Interviewer: The target is a GNAT family acetyltransferase from Synechococcales, with this sequence: MSPASPRPEAAAPIRLIRHSPLALRLRRRLDALAALLDGHSFWAAGRSRTELGRMLSGSQVVVSAWRGQELVGFGRATSDGVFRAVLWDVVVAEAQQGMGLGRRIVEALVTSPPVAGAERIYLMTTTGQGFYERLGFTPVESQRLMLKLKSG

The starting minibinder is: NEEEEIEEPDPFVNAQKDPAAVARDVKEVLEDLADQMKERPNPKDKGLSAYFRQMISQLGEWVDLLEKLIGGSPEYKKALAAYEKVKAQYEKRQ

Predicted starting complex, target first:
């Protein structure tokens, strides 16, 4: 029983940021956002920095989660502030999954003024139904999701 | 359960409290915007041109505020230089 090597420093706490409309702190780190989405999301991979910047400009609420300088979580919402909001792109880095960070991101989105003001909050999920049900969402059976593809 | 910050401060409050940090953020965003314009050279994309114009306008309002708060500082001068460069670059695209 000997101290053979120094142990790594304990991981920095996770800091959750709900960004102001311009999101300066996130926009200076679009490299980190691209890396998070490319590495931990099959549906949001491959977005360029310009596309991400435009995406942020079209989002009424943006949340990021950081461990030190590492972006470990993200989510965004669109909302008219009155009737309808939609949550998009809730992503948590694999190493932080199962630790409640996804819940914190969704709660930060839902409680934000633009989303909290909306009559209804929607999302689409492939595998997250149970997670969102525990957060108070219910499947909608009275409406159909309709998709129009842009020509490639 | 260690949450240190869950909301970015009001931009006016943050700029008055730590204008040098805001100036550095503005400068870095402007520099990335310049890189974006170089990587996306198609000036005929009206949506893209509108996005760049909107970003330049919004960041310019921040540069104007930073001038009032720290106009003699190195941080402001660097943000202003980045802003002027982006504006010139955008105008050449037209």
């Amino acid at each position: 029983m000997s101290p053979a090597s120094p142990r790594p420093e304990a991981a920095a706490p996770i800091r959750l940021i709900r960004h102001s409309p311009l999101a300066l702190r996130l926009r200076r780190r679009l490299d980190a956002l691209a890396a998070l989405l490319d590495g931990h999301s099959f549906w949001a991979a491959g977005r360029s920095r310009t596309e991400l910047g435009r995406m942020l400009s079209g989002s009424q609420v943006v949340v990021s989660a950081w461990r030190g300088q590492e972006l470990v979580g993200f989510g965004r919402a669109t909302s008219d502030g009155v009737f309808r909001a939609v949550l998009w792109d809730v992503v948590v880095a694999e190493a932080q999954q199962g630790m409640g960070l996804g819940r914190r991101i969704v709660e930060a989105l839902v409680t934000s003024p633009p989303v909290a003001g909306a009559e209804r909050i929607y999302l689409m999920t492939t595998t997250g139904q149970g997670f969102y049900e525990r957060l108070g969402f219910t499947p909608v059976e009275s409406q159909r999701l309709m998709l129009k593809l842009k020509s490639g | 359960n260690e949450e240190e910050e869950i909301e970015e401060p009001d931009p006016f409050v943050n700029a008055q409290k730590d204008p040098a940090a805001v100036a550095r953020d503005v400068k870095e965003v402007l520099e990335d915007l310049a890189d974006q314009m170089k990587e996306r050279p198609n000036p005929k994309d009206k949506g893209l041109s509108a996005y760049f114009r909107q970003m330049i306008s919004q960041l310019g309002e921040w540069v104007d505020l930073l001038e009032k708060l720290i106009g003699g500082s190195p941080e402001y001068k660097k943000a202003l230089a980045a802003y002027e460069k982006v504006k010139a670059q955008y105008e050449k695209r037209q």

Designer: All structures and binding outcomes here are computed predictions, untested by experiment.

Interviewer: The first design changes the binder's E to V at position 4 and M to L at position 55. What happens?

Designer: The pair is predicted to weaken binding greatly, so the start remains the reference, the design to beat. Binder M55, in helix 3, rests against target L22 and R27, while loop residue E4 only grazes target P13 and R15. The variant cannot be placed reliably, and neither substitution can be blamed alone.

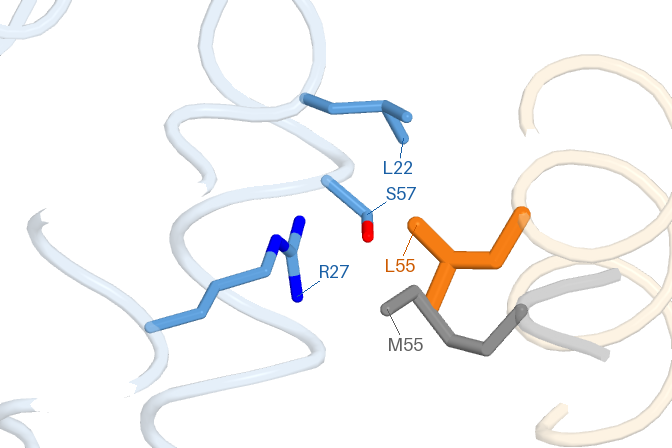
M to L at position 55 near target L22, R27 and S57, with the old side chain gray, the new one orange and target residues blue. In every panel, a dashed line is a polar contact in that particular model; only those that persist from model to model count as bonds in the text.

Interviewer: What about P to K at position 9?

Designer: It is expected to be a far weaker binder and is dropped. P9, in the binder's strand, lightly touches target S20; with lysine, no dependable binding arrangement emerges. A positive charge may be unwelcome so near target R25.

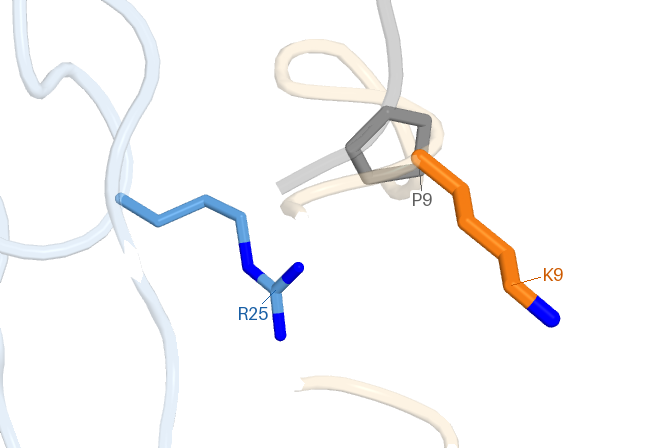
P to K at position 9, beside target R25.

Interviewer: And Q to Y at position 36, with G to W at position 47?

Designer: Together they are predicted to destabilize the complex severely, and neither is kept. Binder Q36, in helix 2, lies against target T50 and hydrogen-bonds to it, while G47, in helix 3, skims target R54. The large rings might crowd this patch, but the variant's placement is uncertain and their effects cannot be separated.

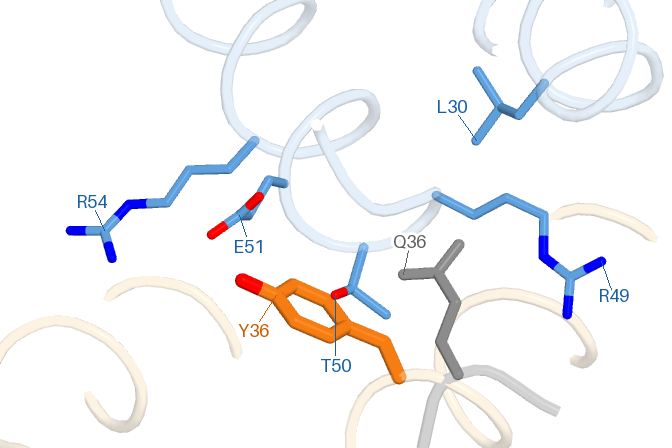
Q to Y at position 36, with target residues including R49, T50 and R54.

Interviewer: How about V to E at position 29 and F to Q at position 52?

Designer: Binding is predicted to weaken sharply, so the reference stands. Binder V29, in helix 2, nestles among target L24, R27 and R28, and F52, in helix 3, brushes target T50. Making both polar could cost hydrophobic contact or disturb the binder's fold, though there is no trustworthy model of the complex to tell which.

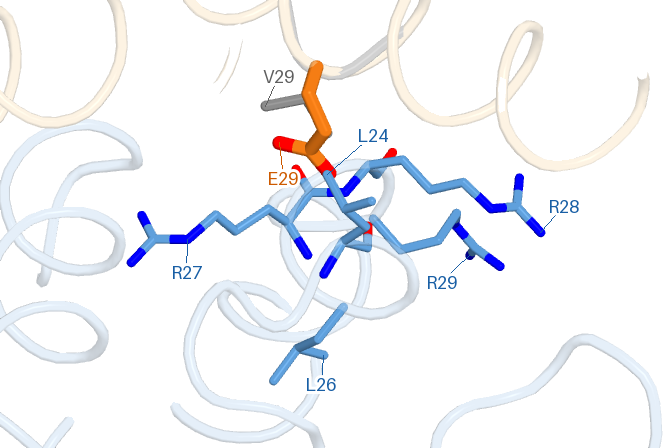
V to E at position 29, with the variant overlaid on the earlier pose near target L24, R27 and R28.

Interviewer: What does I to F at position 6 do?

Designer: Predicted binding is about the same, and I6 stays. This loop residue makes backbone hydrogen bonds with target L16 and R18, and phenylalanine keeps only the R18 pairing. Elsewhere, binder Q36 gains contact with target R49 and binder D45 forms a salt bridge with target R54, while binder E3 and R40 let go of target R104 and S48, respectively. The gains and losses may cancel.

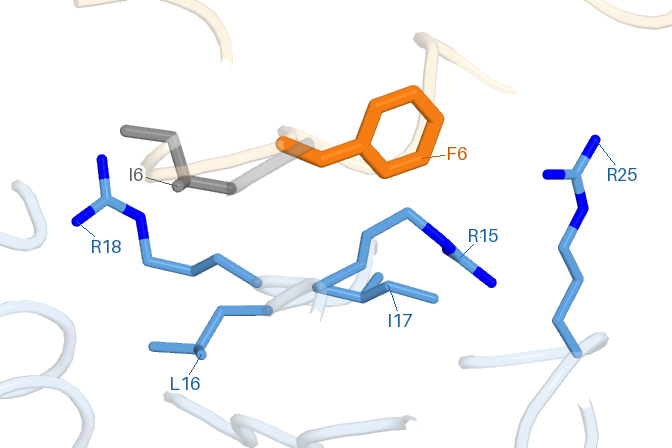
I to F at position 6, near target R15, L16, I17 and R18.

Interviewer: And R to N at position 40?

Designer: That is predicted to strengthen binding, and the design becomes the reference. In this binder loop, arginine hydrogen-bonds to target S48, whereas asparagine bonds to target T50. A shorter, neutral side chain plausibly suits a patch already carrying the positive charges of target R49 and R54.

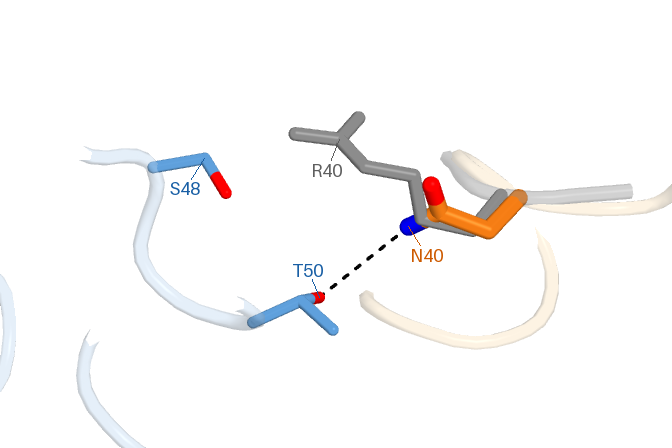
R to N at position 40, with target S48 and T50.

Interviewer: With N40 in place, what comes of Q to K at position 54?

Designer: It is expected to bind about equally well and is not adopted. Neither side chain at this helix 3 position engages the target consistently. Binder M55 loses contact with target L22, at no evident cost.

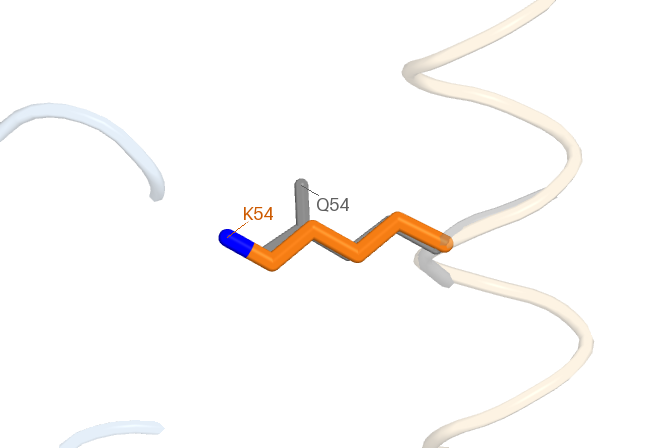
Q to K at position 54, with no target residue close enough to show.

Interviewer: What about E to Y at position 7?

Designer: The predicted stability of the complex hardly moves, so E7 remains. This strand residue lies along target R18 and forms a salt bridge with it. Tyrosine gives up the charge pairing but keeps the contact, suggesting that the bridge is dispensable.

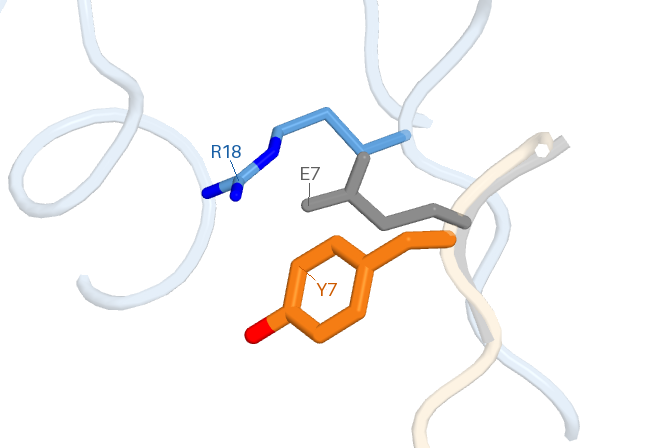
E to Y at position 7, beside target R18.

Interviewer: Suppose we take P to D at position 9 and V to A at position 26.

Designer: The pair is predicted to stabilize the complex, and both enter the reference. Where proline only skirted target S20 and R25, D9 pairs its backbone with those of target R18 and S20. It also fits against target H19 and R25, hydrogen-bonding to H19 and to the R25 backbone. Meanwhile A26, in helix 2, retains little of valine's contact with target L24, and binder P11 and M55 lose touch with target S20 and L22, respectively.

Unlike proline, aspartate has a backbone NH for strand pairing. Lysine has one too, yet fares badly, so aspartate's short, negative side chain probably matters as well. Still, no design isolates either substitution.

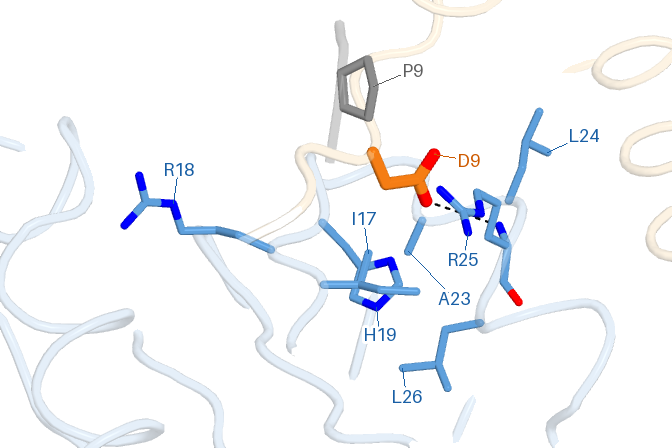
P to D at position 9, with the old binder overlaid on the new pose near target R18, H19 and R25.

Interviewer: On that background, what does E to D at position 7 do?

Designer: It is predicted to leave binding much as it is, and the reference holds. The strand now sits differently: binder E7 pairs with the backbone of target L16 and R18, leans on target I17, and forms salt bridges with target R15 and R25. The shorter aspartate keeps everything but the R15 bridge, which therefore seems to add little.

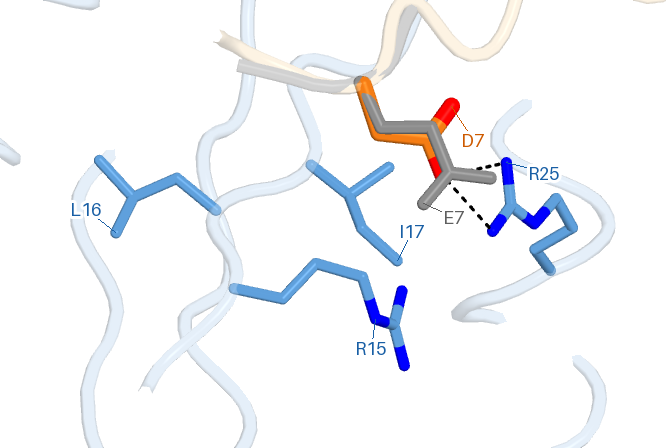
E to D at position 7, with target R15, L16, I17 and R25.

Interviewer: And W to V at position 62?

Designer: This design is expected to be a stronger binder and takes over as the reference. W62, in helix 3, presses against target L22, which valine scarcely reaches. However, binder D9 gains contact with target A23, and binder P11 and D25 with target L24. Removing the bulky ring may let the binder settle closer around this stretch.

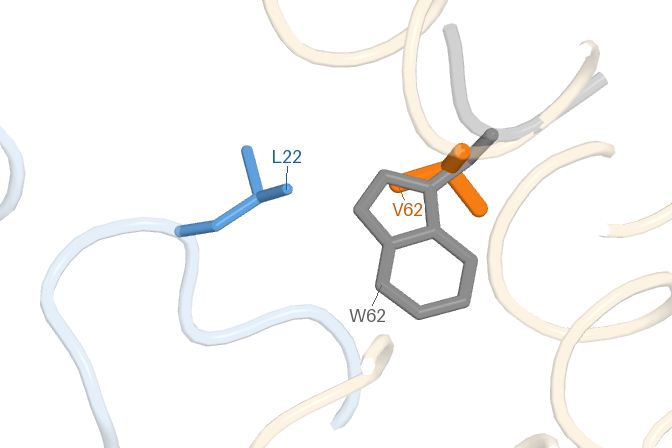
W to V at position 62, beside target L22.

Interviewer: How does E to D at position 28 fare?

Designer: No real change in binding is predicted, so E28 stays. From helix 2, glutamate both lies against target R28 and forms a salt bridge with it. Aspartate loses the snug contact but preserves the charge pairing, which may be enough.

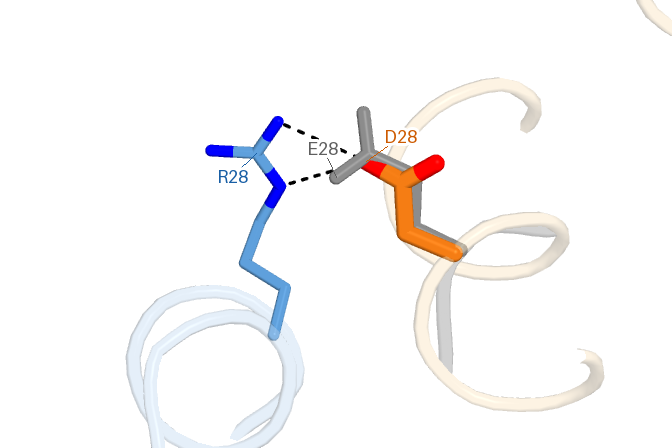
E to D at position 28, beside target R28.

Interviewer: What about V to W at position 29?

Designer: It is predicted to weaken binding, and valine is retained. Tryptophan still meets target L24 and R27 but trades R28 for L30, and binder Q58 loses contact with target L22. The ring is probably too large for the space valine fills.

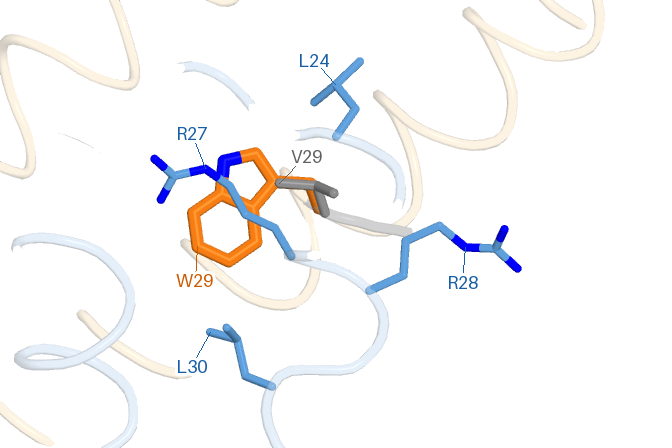
V to W at position 29, among target L24, R27, R28 and L30.

Interviewer: What does E to Y at position 7 do in the current reference?

Designer: The complex is predicted to be about as stable, and tyrosine is not carried forward. The salt bridges to target R15 and R25 vanish, but backbone pairing with target L16 and R18 and contact with I17 persist. Binder Q36 and N40 also gain hydrogen bonds to target T50. Position 7 appears to work mainly through its backbone.

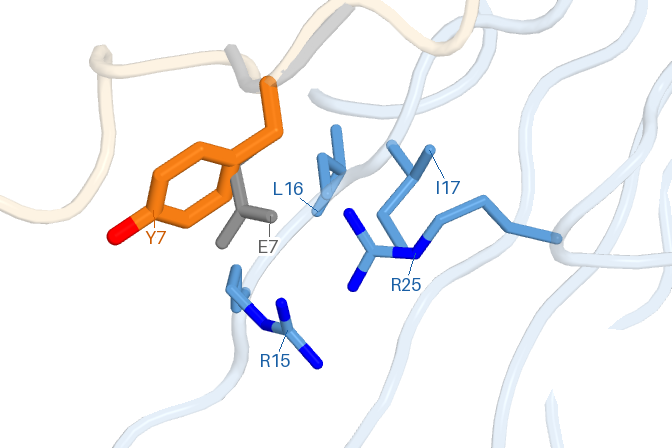
E to Y at position 7, with target R15, L16, I17 and R25.

Interviewer: And E to G at position 4?

Designer: Expected binding is similar, so the reference is unchanged. Binder E4 now forms a salt bridge with target R104, which glycine hardly contacts. That charge pair, near the end of the binder's chain, seems to be optional.

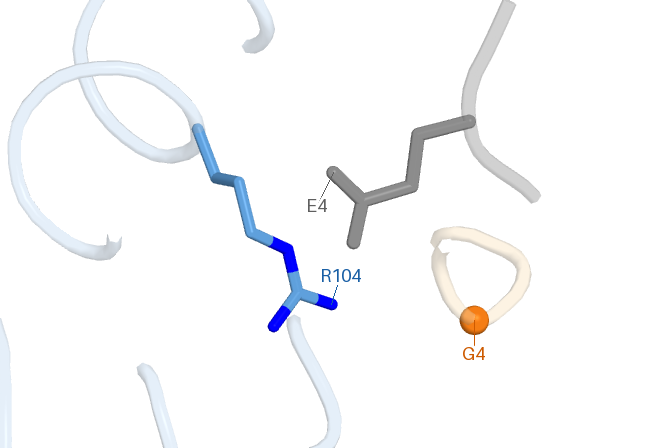
E to G at position 4, with the old binder overlaid on the new pose beside target R104.

Interviewer: What happens with D to N at position 10?

Designer: It is predicted to be roughly neutral for binding, and D10 stays. In this binder loop, both side chains rest against target S20. They are alike in shape, and the contact apparently needs no charge.

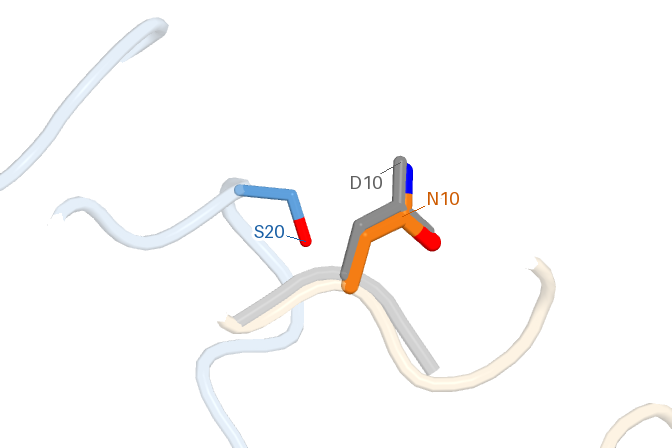
D to N at position 10, beside target S20.

Interviewer: How about L to I at position 48 with L to V at position 59?

Designer: The design is expected to be a comparable binder, and neither helix 3 substitution is kept. L48 sits against target T50, whereas isoleucine only grazes T50 and R54. Position 59 stays at the fringe of target L22 and L24. Binder Q36 and N40 gain hydrogen bonds to target T50 and binder Y51 gains contact with it, perhaps compensating.

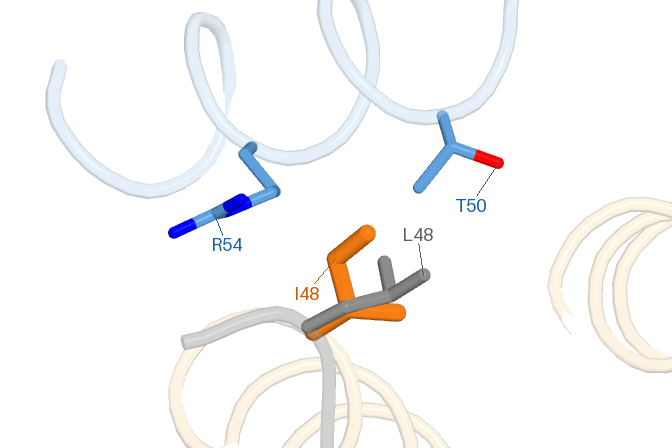
L to I at position 48, with target T50 and R54.

Interviewer: And Q to M at position 36?

Designer: Predicted stability is essentially level, so Q36 remains. Methionine keeps glutamine's contact with target T50 and extends to target R49, while binder D45 gains a salt bridge with target R54. A flexible side chain of similar size seems acceptable, polar or not.

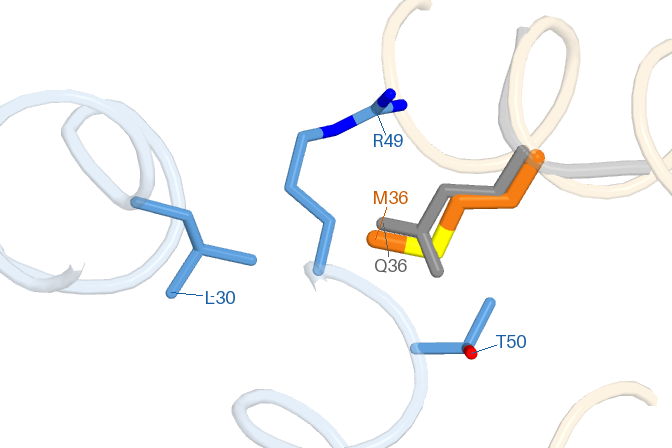
Q to M at position 36, with target L30, R49 and T50.

Interviewer: Which design comes out best overall?

Designer: The one combining P to D at position 9, V to A at position 26, R to N at position 40 and W to V at position 62. It is expected to be a far stronger binder than the start, and its interface is modelled with confidence.

Its sequence is: NEEEEIEEDDPFVNAQKDPAAVARDAKEVLEDLADQMKENPNPKDKGLSAYFRQMISQLGEVVDLLEKLIGGSPEYKKALAAYEKVKAQYEKRQ

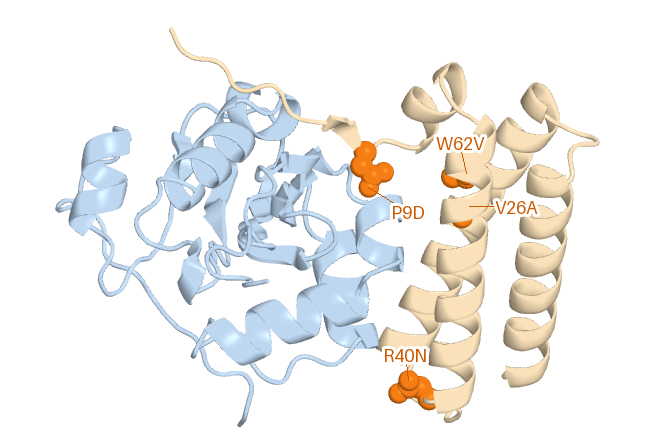
The whole final complex, with the target pale blue, the binder pale orange and side chains that differ from the start as orange spheres.

Interviewer: So what does this target want from a binder?

Designer: The predictions favor an acidic face against its many arginines, with a strand that pairs along target L16 to S20. Binder positions 7 and 9 supply that pairing. Position 7 accepts glutamate, aspartate or tyrosine, while the best design has aspartate at 9, beside target H19 and R25.

On the helices, they favor a compact hydrophobic residue at binder position 29, against target L24, R27 and R28, and valine over tryptophan at 62. Binder D25 and E28 pair with target R28, and binder D32 and E39 with target R49. Binder Y51 hydrogen-bonds to target R27, and binder M55 and Q58 cover target L22, though most of these supporting residues are never varied alone. Around target T50, the preferred design has a flexible, medium-sized residue at 36, neutral asparagine at 40, and hydrophobic L48 and F52.

The predictions argue against positive charge at binder positions 9 and 40 and bulky rings at 29 and 62. They also disfavor V4 with L55, Y36 with W47, and E29 with Q52, each judged only as a pair.